# A minibinder against a Corynebacterium TNT domain-containing protein

The starting design is a 91-residue minibinder that lays its C-terminal strand alongside a strand of its target, a TNT domain-containing protein from Corynebacterium. All structures and outcomes here are computational predictions, untested by experiment.

Target sequence: MIDRLGSKKGNYLWNATDSFPMRSLPPWIEMTYYAKFERTENPLPEGVQVRYGEIAPAFEQPGGGTQYLFEKVLYRNGEPVGVESLSVEELVAYGILREVE

Starting design: MLLEIEFLHKKKYVDVDEKDLDKVSLLDENGKEIGSDSMKILKKTDNTVWAAFDNGKIIVDVDVKAKSVAIMDKEGDDAGTSQKVKILDSN

A model of the two together, with the target as the first chain:
């Protein structure tokens, strides 16, 4: 189960079991927009990957949680030229994630 | 002091005077200032500063002792100082 604090137009996701201080977000974010998601059975589209990392301390919070980012490799003339982040609303629209309660 | 961070696959920089934390700027990948005209200091300690740029749409936390930066934008996306990341899944 993964989740997000913040707009669905944003990109980063977290483990739903991580406490708020583990996410190193500014304190006023805690009670804003929140949603949970699950990964569907659908395979990732070609060129899409998920990366993750441990969250460093910031905003006077200890960190230590996990942050996820879905990304798509961009090509020009068949050559990889960059990477673009996918938003939560794109991930739902593509059927990669499904919002849960 | 010039600190680098990667946010949503783009490099950004924070330029901060370690002797005067009120002097802090956020720069894009080309070194152009982002939202400096509306910069506000939200909080300051001996070694850290929280600054808002672009009318509060971008918040940074700079720690000059740890040489670290965190950024949050208006969408709620948040990235810490450069960390090694791993690929979890790909196609």
């Amino acid at each position: 189960m993964i989740d997000r604090l913040g707009s669905k137009k944003g990109n980063y996701l977290w483990n739903a079991t991580d406490s708020f201080p583990m996410r190193s977000l500014p304190p006023w974010i805690e009670m804003t927009y929140y949603a949970k998601f699950e990964r569907t059975e659908n395979p990732l589209p070609e060129g899409v990957q998920v990366r993750y990392g441990e969250i460093a301390p910031a905003f006077e919070q200890p960190g230590g949680g996990t942050q996820y980012l879905f990304e798509k490799v961009l090509y020009r003339n068949g050559e990889p030229v960059g990477v673009e982040s996918l938003s939560v609303e794109e991930l739902v629209a593509y059927g990669i994630l499904r919002e849960v309660e | 002091m010039l600190l680098e961070i990667e946010f949503l696959h783009k490099k950004k920089y924070v330029d901060v005077d370690e002797k005067d934390l009120d002097k802090v700027s956020l720069l894009d990948e080309n070194g152009k200032e982002i939202g400096s005209d509306s910069m506000k200091i939200l909080k300051k300690t001996d070694n850290t500063v929280w600054a808002a740029f672009d009318n509060g749409k971008i918040i940074v936390d700079v720690d000059v002792k740890a040489k670290s930066v965190a950024i949050m934008d208006k969408e709620g996306d948040d990235a810490g100082t450069s960390q090694k990341v791993k690929i979890l899944d790909s196609n």

Binder residues Lys86 to Asn91 form the paired strand, making backbone hydrogen bonds along the target's Gly47 to Tyr52 stretch. Binder Trp50, Ile59 and Ala70 gather around target Phe59, while binder Asp77 lies against the target's Gly10 to Tyr12 loop and forms a salt bridge with its Arg4.

Each variant makes one change to the template, meaning the best design so far.

## The patch around target Phe59

Does W50K sacrifice binding strength?

Result: No, predicted strength is preserved, and the template stays. In binder strand 5, Trp50 rests against target Pro27, Trp28, Phe59 and Glu60, whereas lysine only grazes the last two. The contacts do not explain why losing this packing costs so little.

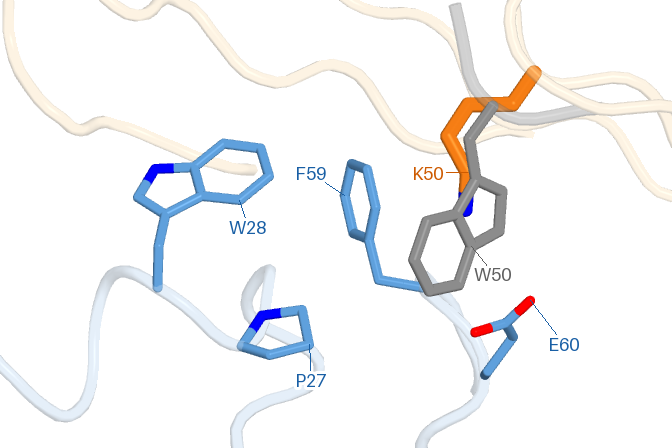
W50K beside target Pro27, Trp28, Phe59 and Glu60, with the old side chain gray, the new one orange and target residues blue. Each close-up shows one of several predicted models, with close polar atoms joined by dashes; the text counts only contacts that most of the models share.

## The paired strand

How would you describe the impact of V85I on binding?

Result: Negligible, by prediction, so valine stays. In the loop before the binder's paired strand, either side chain leans on target Arg51, and isoleucine's extra carbon finds no new partner.

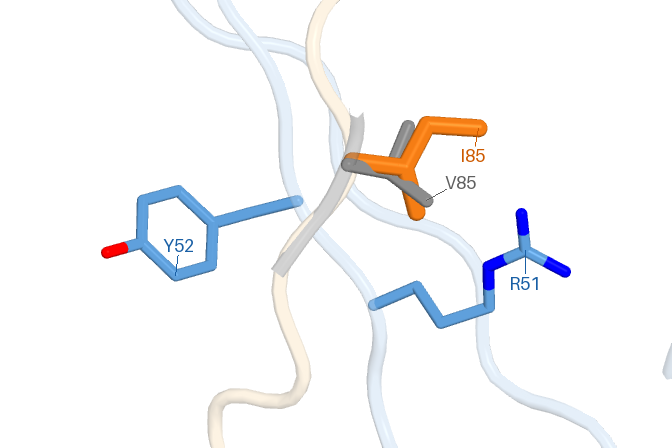
V85I with target Arg51 and Tyr52.

Is the K86H variant a stronger binder?

Result: No, it is predicted to bind about as well, and is not adopted. Both residues lie against target Tyr52 and pair with its backbone, a bond that needs no particular side chain.

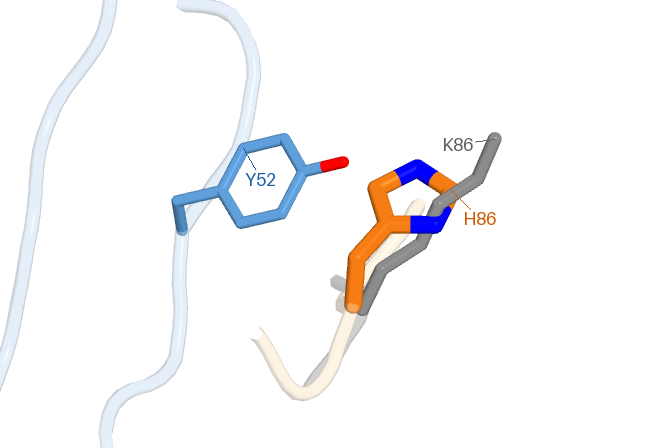
K86H next to target Tyr52.

If L88V were the only difference from the template, would binding remain the same?

Result: Yes, modelled binding stays about the same, and leucine remains. Binder Leu88 touches target Val50, Tyr52 and Tyr68. The shorter valine packs against Tyr52 alone but keeps the backbone bond to Val50, which may matter more.

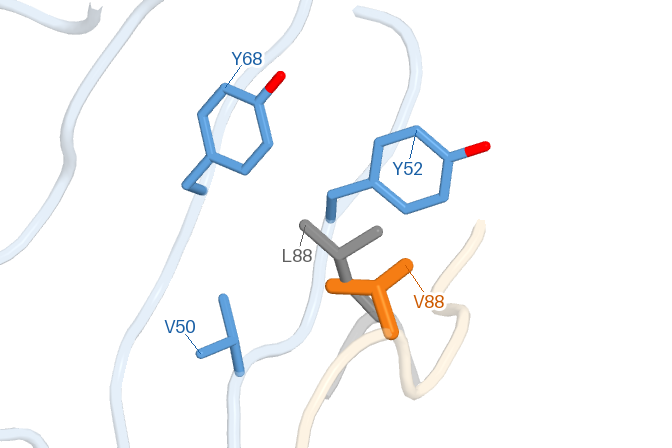
L88V among target Val50, Tyr52 and Tyr68.

How does the D89L variant compare with the template?

Result: It is expected to match the template, which stays. Binder Asp89 contacts target Leu44 and Val50 and pairs with the Val50 backbone, while leucine merely brushes target Gln49 and Val50. Elsewhere, binder Asp78 gains a salt bridge to target Arg4, possibly offsetting the loss.

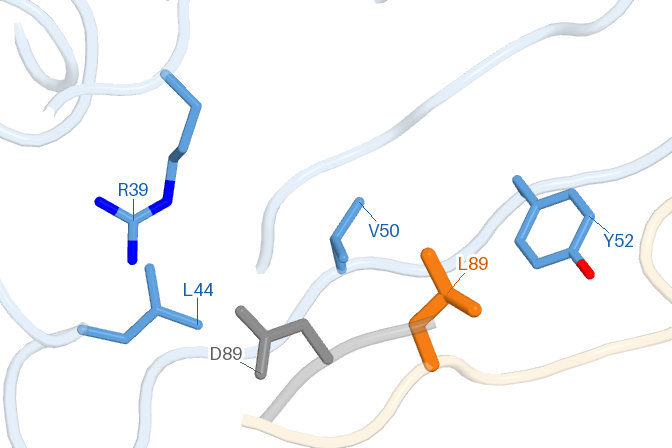
D89L with target Arg39, Leu44, Val50 and Tyr52.

Does D89N render the binder less effective at binding the target?

Result: No, it is predicted to be about equally effective, and is not carried forward. Asparagine resembles aspartate without the charge, yet holds no lasting contact with the target. Binder Ser90 also leaves target Gln49. These losses leave the even outcome unexplained.

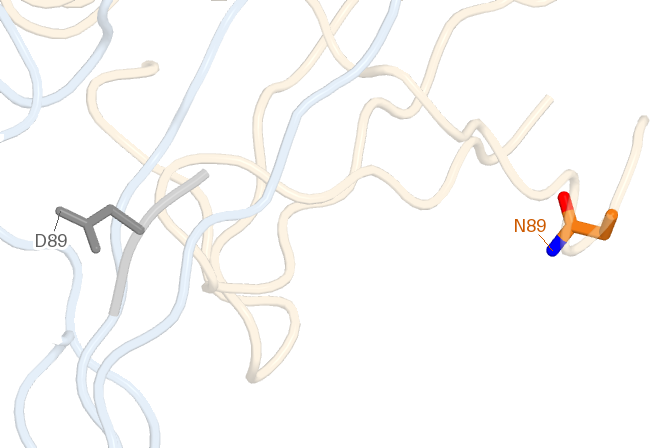
D89N, with the old binder laid onto the new pose and no target residue near enough to draw.

Does S90Q sacrifice binding strength?

Result: No, computed strength is preserved, and serine stays. Near the end of the binder's paired strand, both polar side chains meet target Gln49, so the added length seems to offer little.

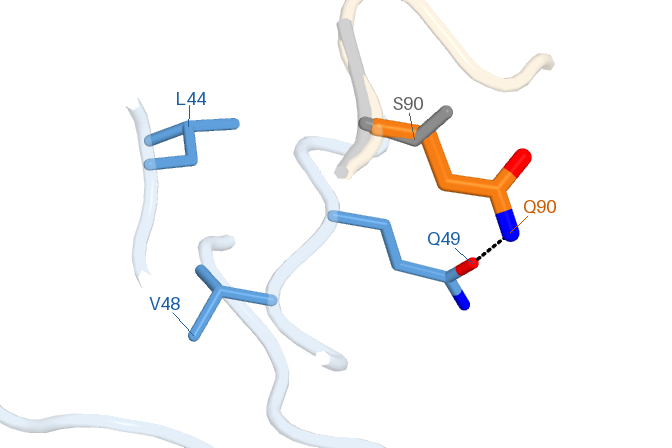
S90Q near target Leu44, Val48 and Gln49.

## The loop facing target Arg4

How would you describe the impact of G76K on binding?

Result: Positive, by prediction, and this variant becomes the template. Binder Gly76 only skims the target around Arg4, whereas Lys76 hydrogen-bonds to that arginine through its backbone. Binder Asp77 gains a similar bond and meets target Gly6, while binder Glu75 gives up its bonds to target Arg4 and Ser7.

Replacing a flexible glycine may settle the loop in a new position. D89L produces a similar rearrangement without a gain, however, so this explanation is partial at best.

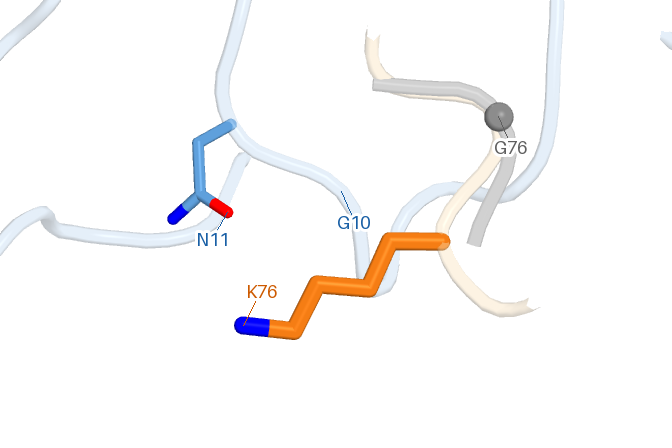
G76K near target Gly10 and Asn11, with the old binder laid onto the new pose.

## Beside target Phe59

Is the A70W variant a stronger binder?

Result: No, it is a weaker binder in the prediction, so alanine stays. In binder strand 7, Ala70 touches target Phe59. Tryptophan also reaches target Ser24, Ile55 and Ala58 and bonds to the Ser24 backbone. However, binder Met72 loses target Phe59, and binder Thr81 loses its hydrogen bond to target Ala56. The large ring probably makes its contacts by displacing its neighbors.

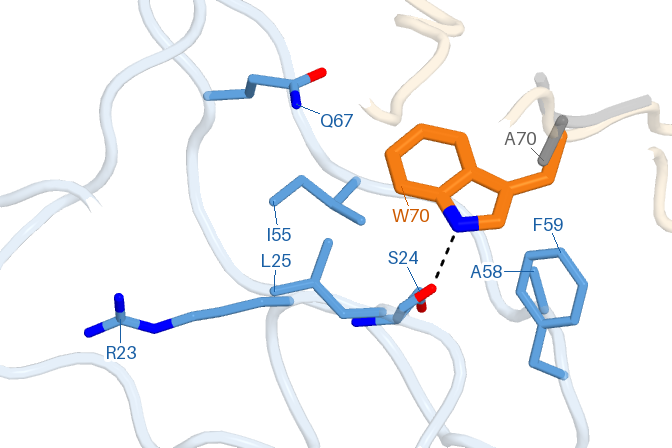
A70W among target Ser24, Ile55, Ala58 and Phe59.

## The loop facing target Glu71

If H9S were the only difference from the template, would binding remain the same?

Result: No, it is predicted to increase, and Ser9 joins the template. Binder His9 lies against target Leu69, Glu71, Val83 and Ser85 and hydrogen-bonds to Glu71. Serine keeps that bond, trades Leu69 for target Glu84, and adds a bond to the Ser85 backbone. Binder Lys10 also bonds to the backbone of target Val83. A small hydroxyl side chain plausibly lets the loop fit this strand more closely.

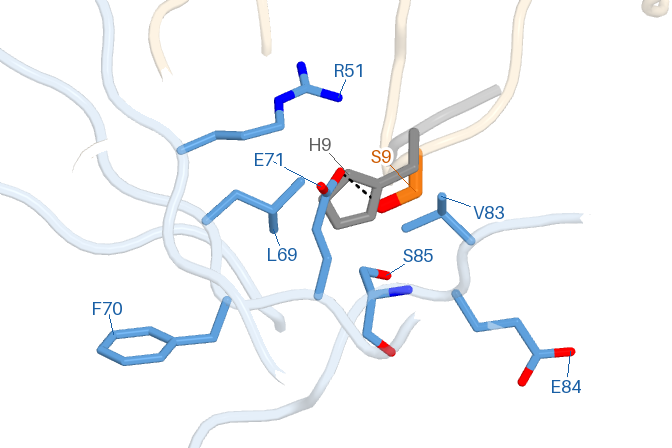
H9S with target Leu69, Glu71, Val83, Glu84 and Ser85.

## Along target Arg51 to Ala56

How does the Q83N variant compare with the template?

Result: It is expected to match the template, and glutamine stays. From a binder loop, Gln83 touches target Gly53 and bonds to the backbone of Glu54, Ile55 and Ala56. The shorter asparagine touches Gly53 and Glu54 and keeps the Glu54 bond, which apparently suffices.

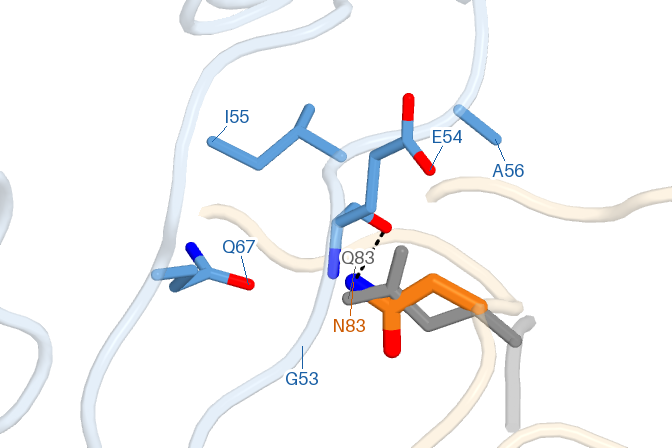
Q83N beside target Gly53 to Ala56 and Gln67.

Does K86M render the binder less effective at binding the target?

Result: No, it is modelled as about equally effective, and lysine remains. Methionine preserves the packing and backbone pairing with target Tyr52. As with histidine, this suggests that the positive charge is dispensable.

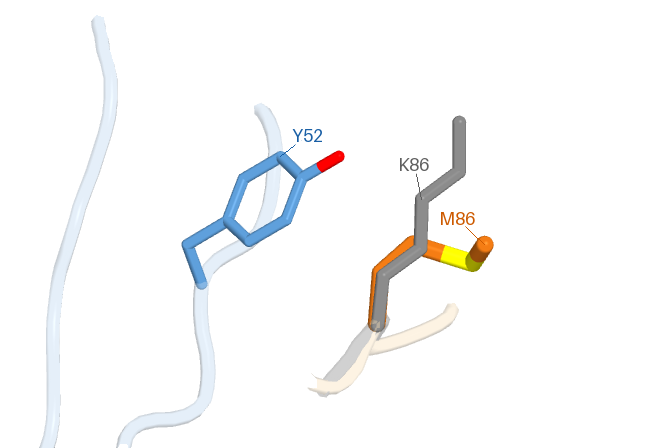
K86M next to target Tyr52.

Does E6V sacrifice binding strength?

Result: No, predicted strength is preserved, and the template is unchanged. In binder strand 1, Glu6 forms a salt bridge with target Arg51 but sits near the negative target Glu71. Valine simply rests on Arg51, so the lost attraction and the relieved repulsion may cancel.

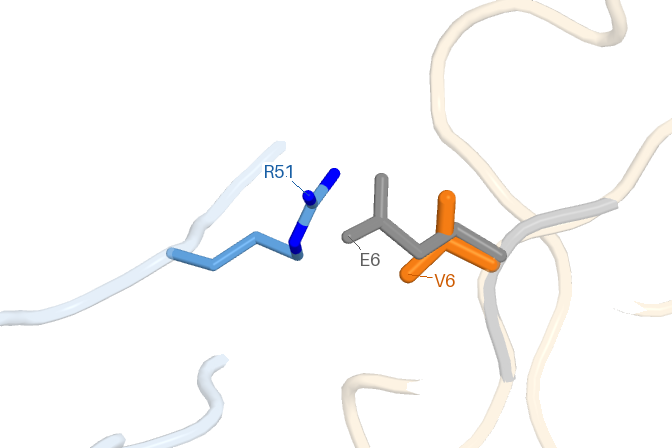
E6V beside target Arg51.

## Against target Tyr12

How would you describe the impact of G80V on binding?

Result: Strongly positive, by prediction, and Val80 enters the template. In binder strand 8, Gly80 hardly reaches target Tyr12 and Gln67, whereas valine packs against Tyr12. Its branched, nonpolar side chain probably fills space by the ring, and it also suits a strand better than glycine does. Other contacts shift too: binder Trp50 gains target Trp28, binder Ile59 gains target Phe59, and binder Met72 trades Phe59 for target Met31.

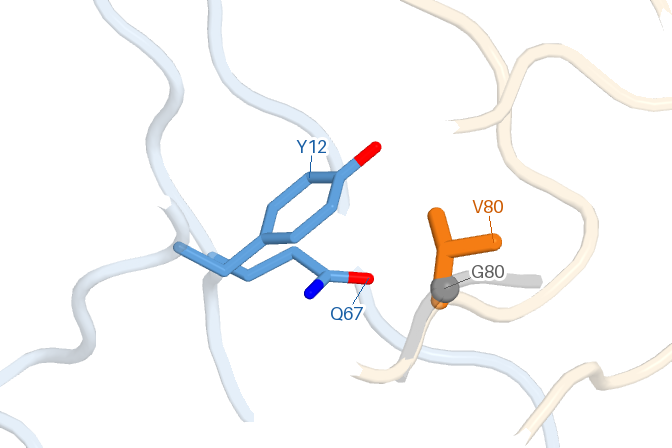
G80V with target Tyr12 and Gln67.

## The paired strand at target Val50

Is the D89Y variant a stronger binder?

Result: No, it is predicted to be far weaker, and is set aside. Binder Asp89 touches target Leu44 and pairs with the Val50 backbone, while tyrosine finds no stable contact. Leucine and asparagine give up these contacts harmlessly in the starting design, so that loss alone cannot explain the drop. Tyrosine's bulk or the altered template may be responsible.

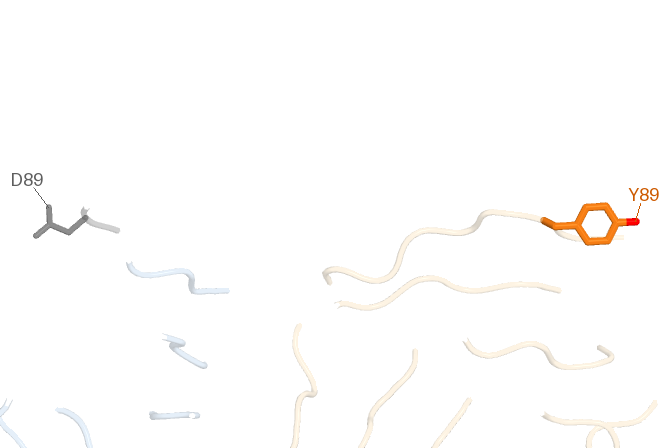
D89Y, with the old binder laid onto the new pose and no target residue within drawing range.

## Around target Arg4 and Arg51

If D78T were the only difference from the template, would binding remain the same?

Result: No, computed binding decreases sharply, so aspartate stays. In binder strand 8, Asp78 now occupies the site that Asp77 holds in the starting design. It forms a salt bridge with target Arg4, lies against target Gly10 to Tyr12, and bonds to the backbone of Asn11 and Tyr12. Threonine retains only the Tyr12 packing. The site appears to need a carboxylate, which can both accept backbone hydrogen bonds and balance the arginine.

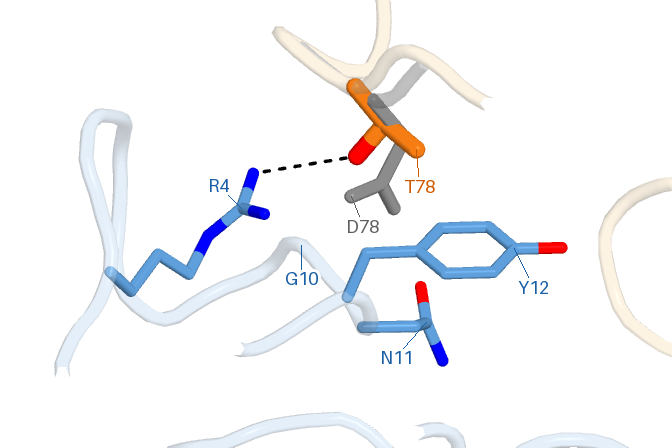
D78T with target Arg4, Gly10, Asn11 and Tyr12.

How does the E6K variant compare with the template?

Result: It is expected to underperform the template and is not kept. The salt bridge from binder Glu6 to target Arg51 gives way to neighboring positive charges. Since valine removes that bridge without a penalty in an earlier template, repulsion is the likelier cause.

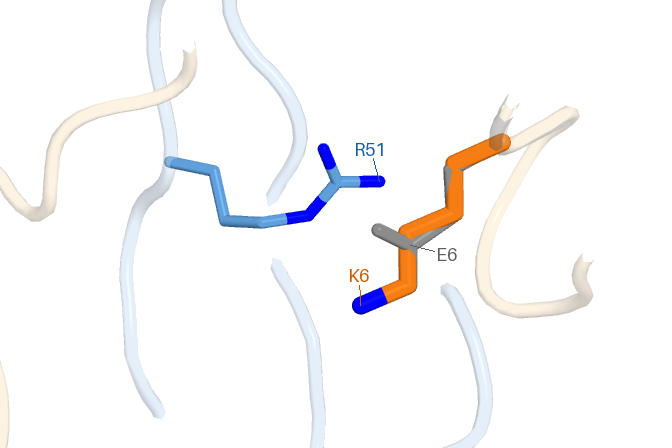
E6K beside target Arg51.

## The binder's C-terminus

Does N91V render the binder less effective at binding the target?

Result: Yes, it is predicted to be far less effective, and asparagine stays. Binder Asn91 touches target Leu44 and Pro45, bonds through its side chain to the Leu44 backbone, and pairs with target Gly47 and Val48. Valine holds none of these contacts steadily. Without an amide to fasten it, the strand's tip probably comes loose.

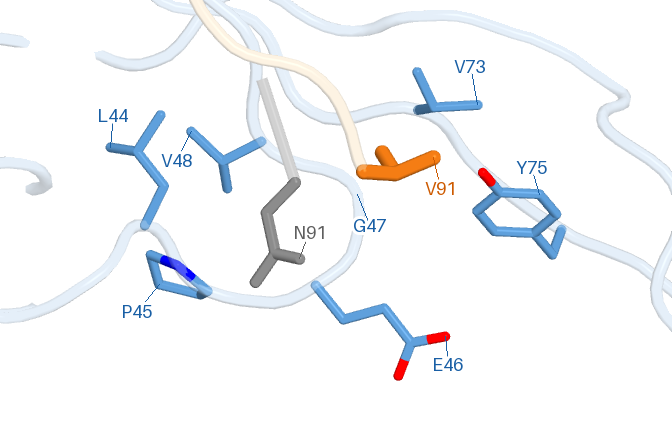
N91V near target Leu44, Pro45, Gly47 and Val48.

## The whole interface

The best design is G76K+H9S+G80V. It is predicted to be far better than the starting design, and its interface is modelled with confidence.

Final sequence: MLLEIEFLSKKKYVDVDEKDLDKVSLLDENGKEIGSDSMKILKKTDNTVWAAFDNGKIIVDVDVKAKSVAIMDKEKDDAVTSQKVKILDSN

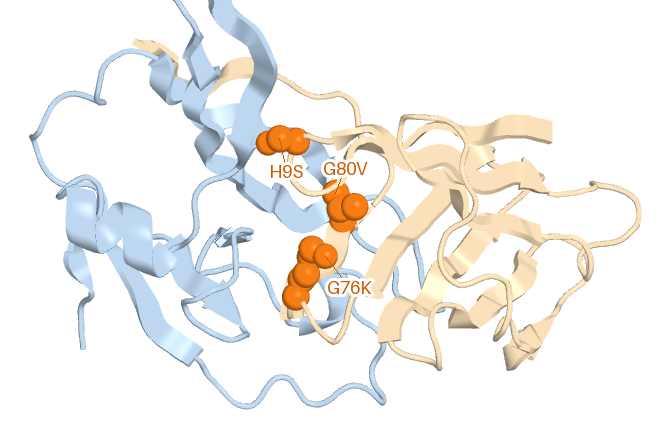
The final complex, with the target pale blue, the binder pale orange and the side chains changed by G76K+H9S+G80V as orange spheres.

The predictions favor a binder that pairs a strand with target Gly47 to Tyr52 and fastens polar side chains to the target's backbone. On the binder, that means asparagine at 91 by target Leu44, aspartate at 78 between target Arg4 and the Gly10 to Tyr12 loop, and a small serine at 9 by target Glu71 and Ser85. They also favor replacing glycine with valine at binder position 80, against target Tyr12, and with lysine at 76, where the new contact comes from the backbone.

Binder positions 50, 83, 85, 86, 88 and 90 tolerate the changes tried, without improving. The predictions weigh against tryptophan at binder position 70, tyrosine at 89, a positive charge at 6 beside target Arg51, and giving up the binder's Asp78 carboxylate or Asn91 amide.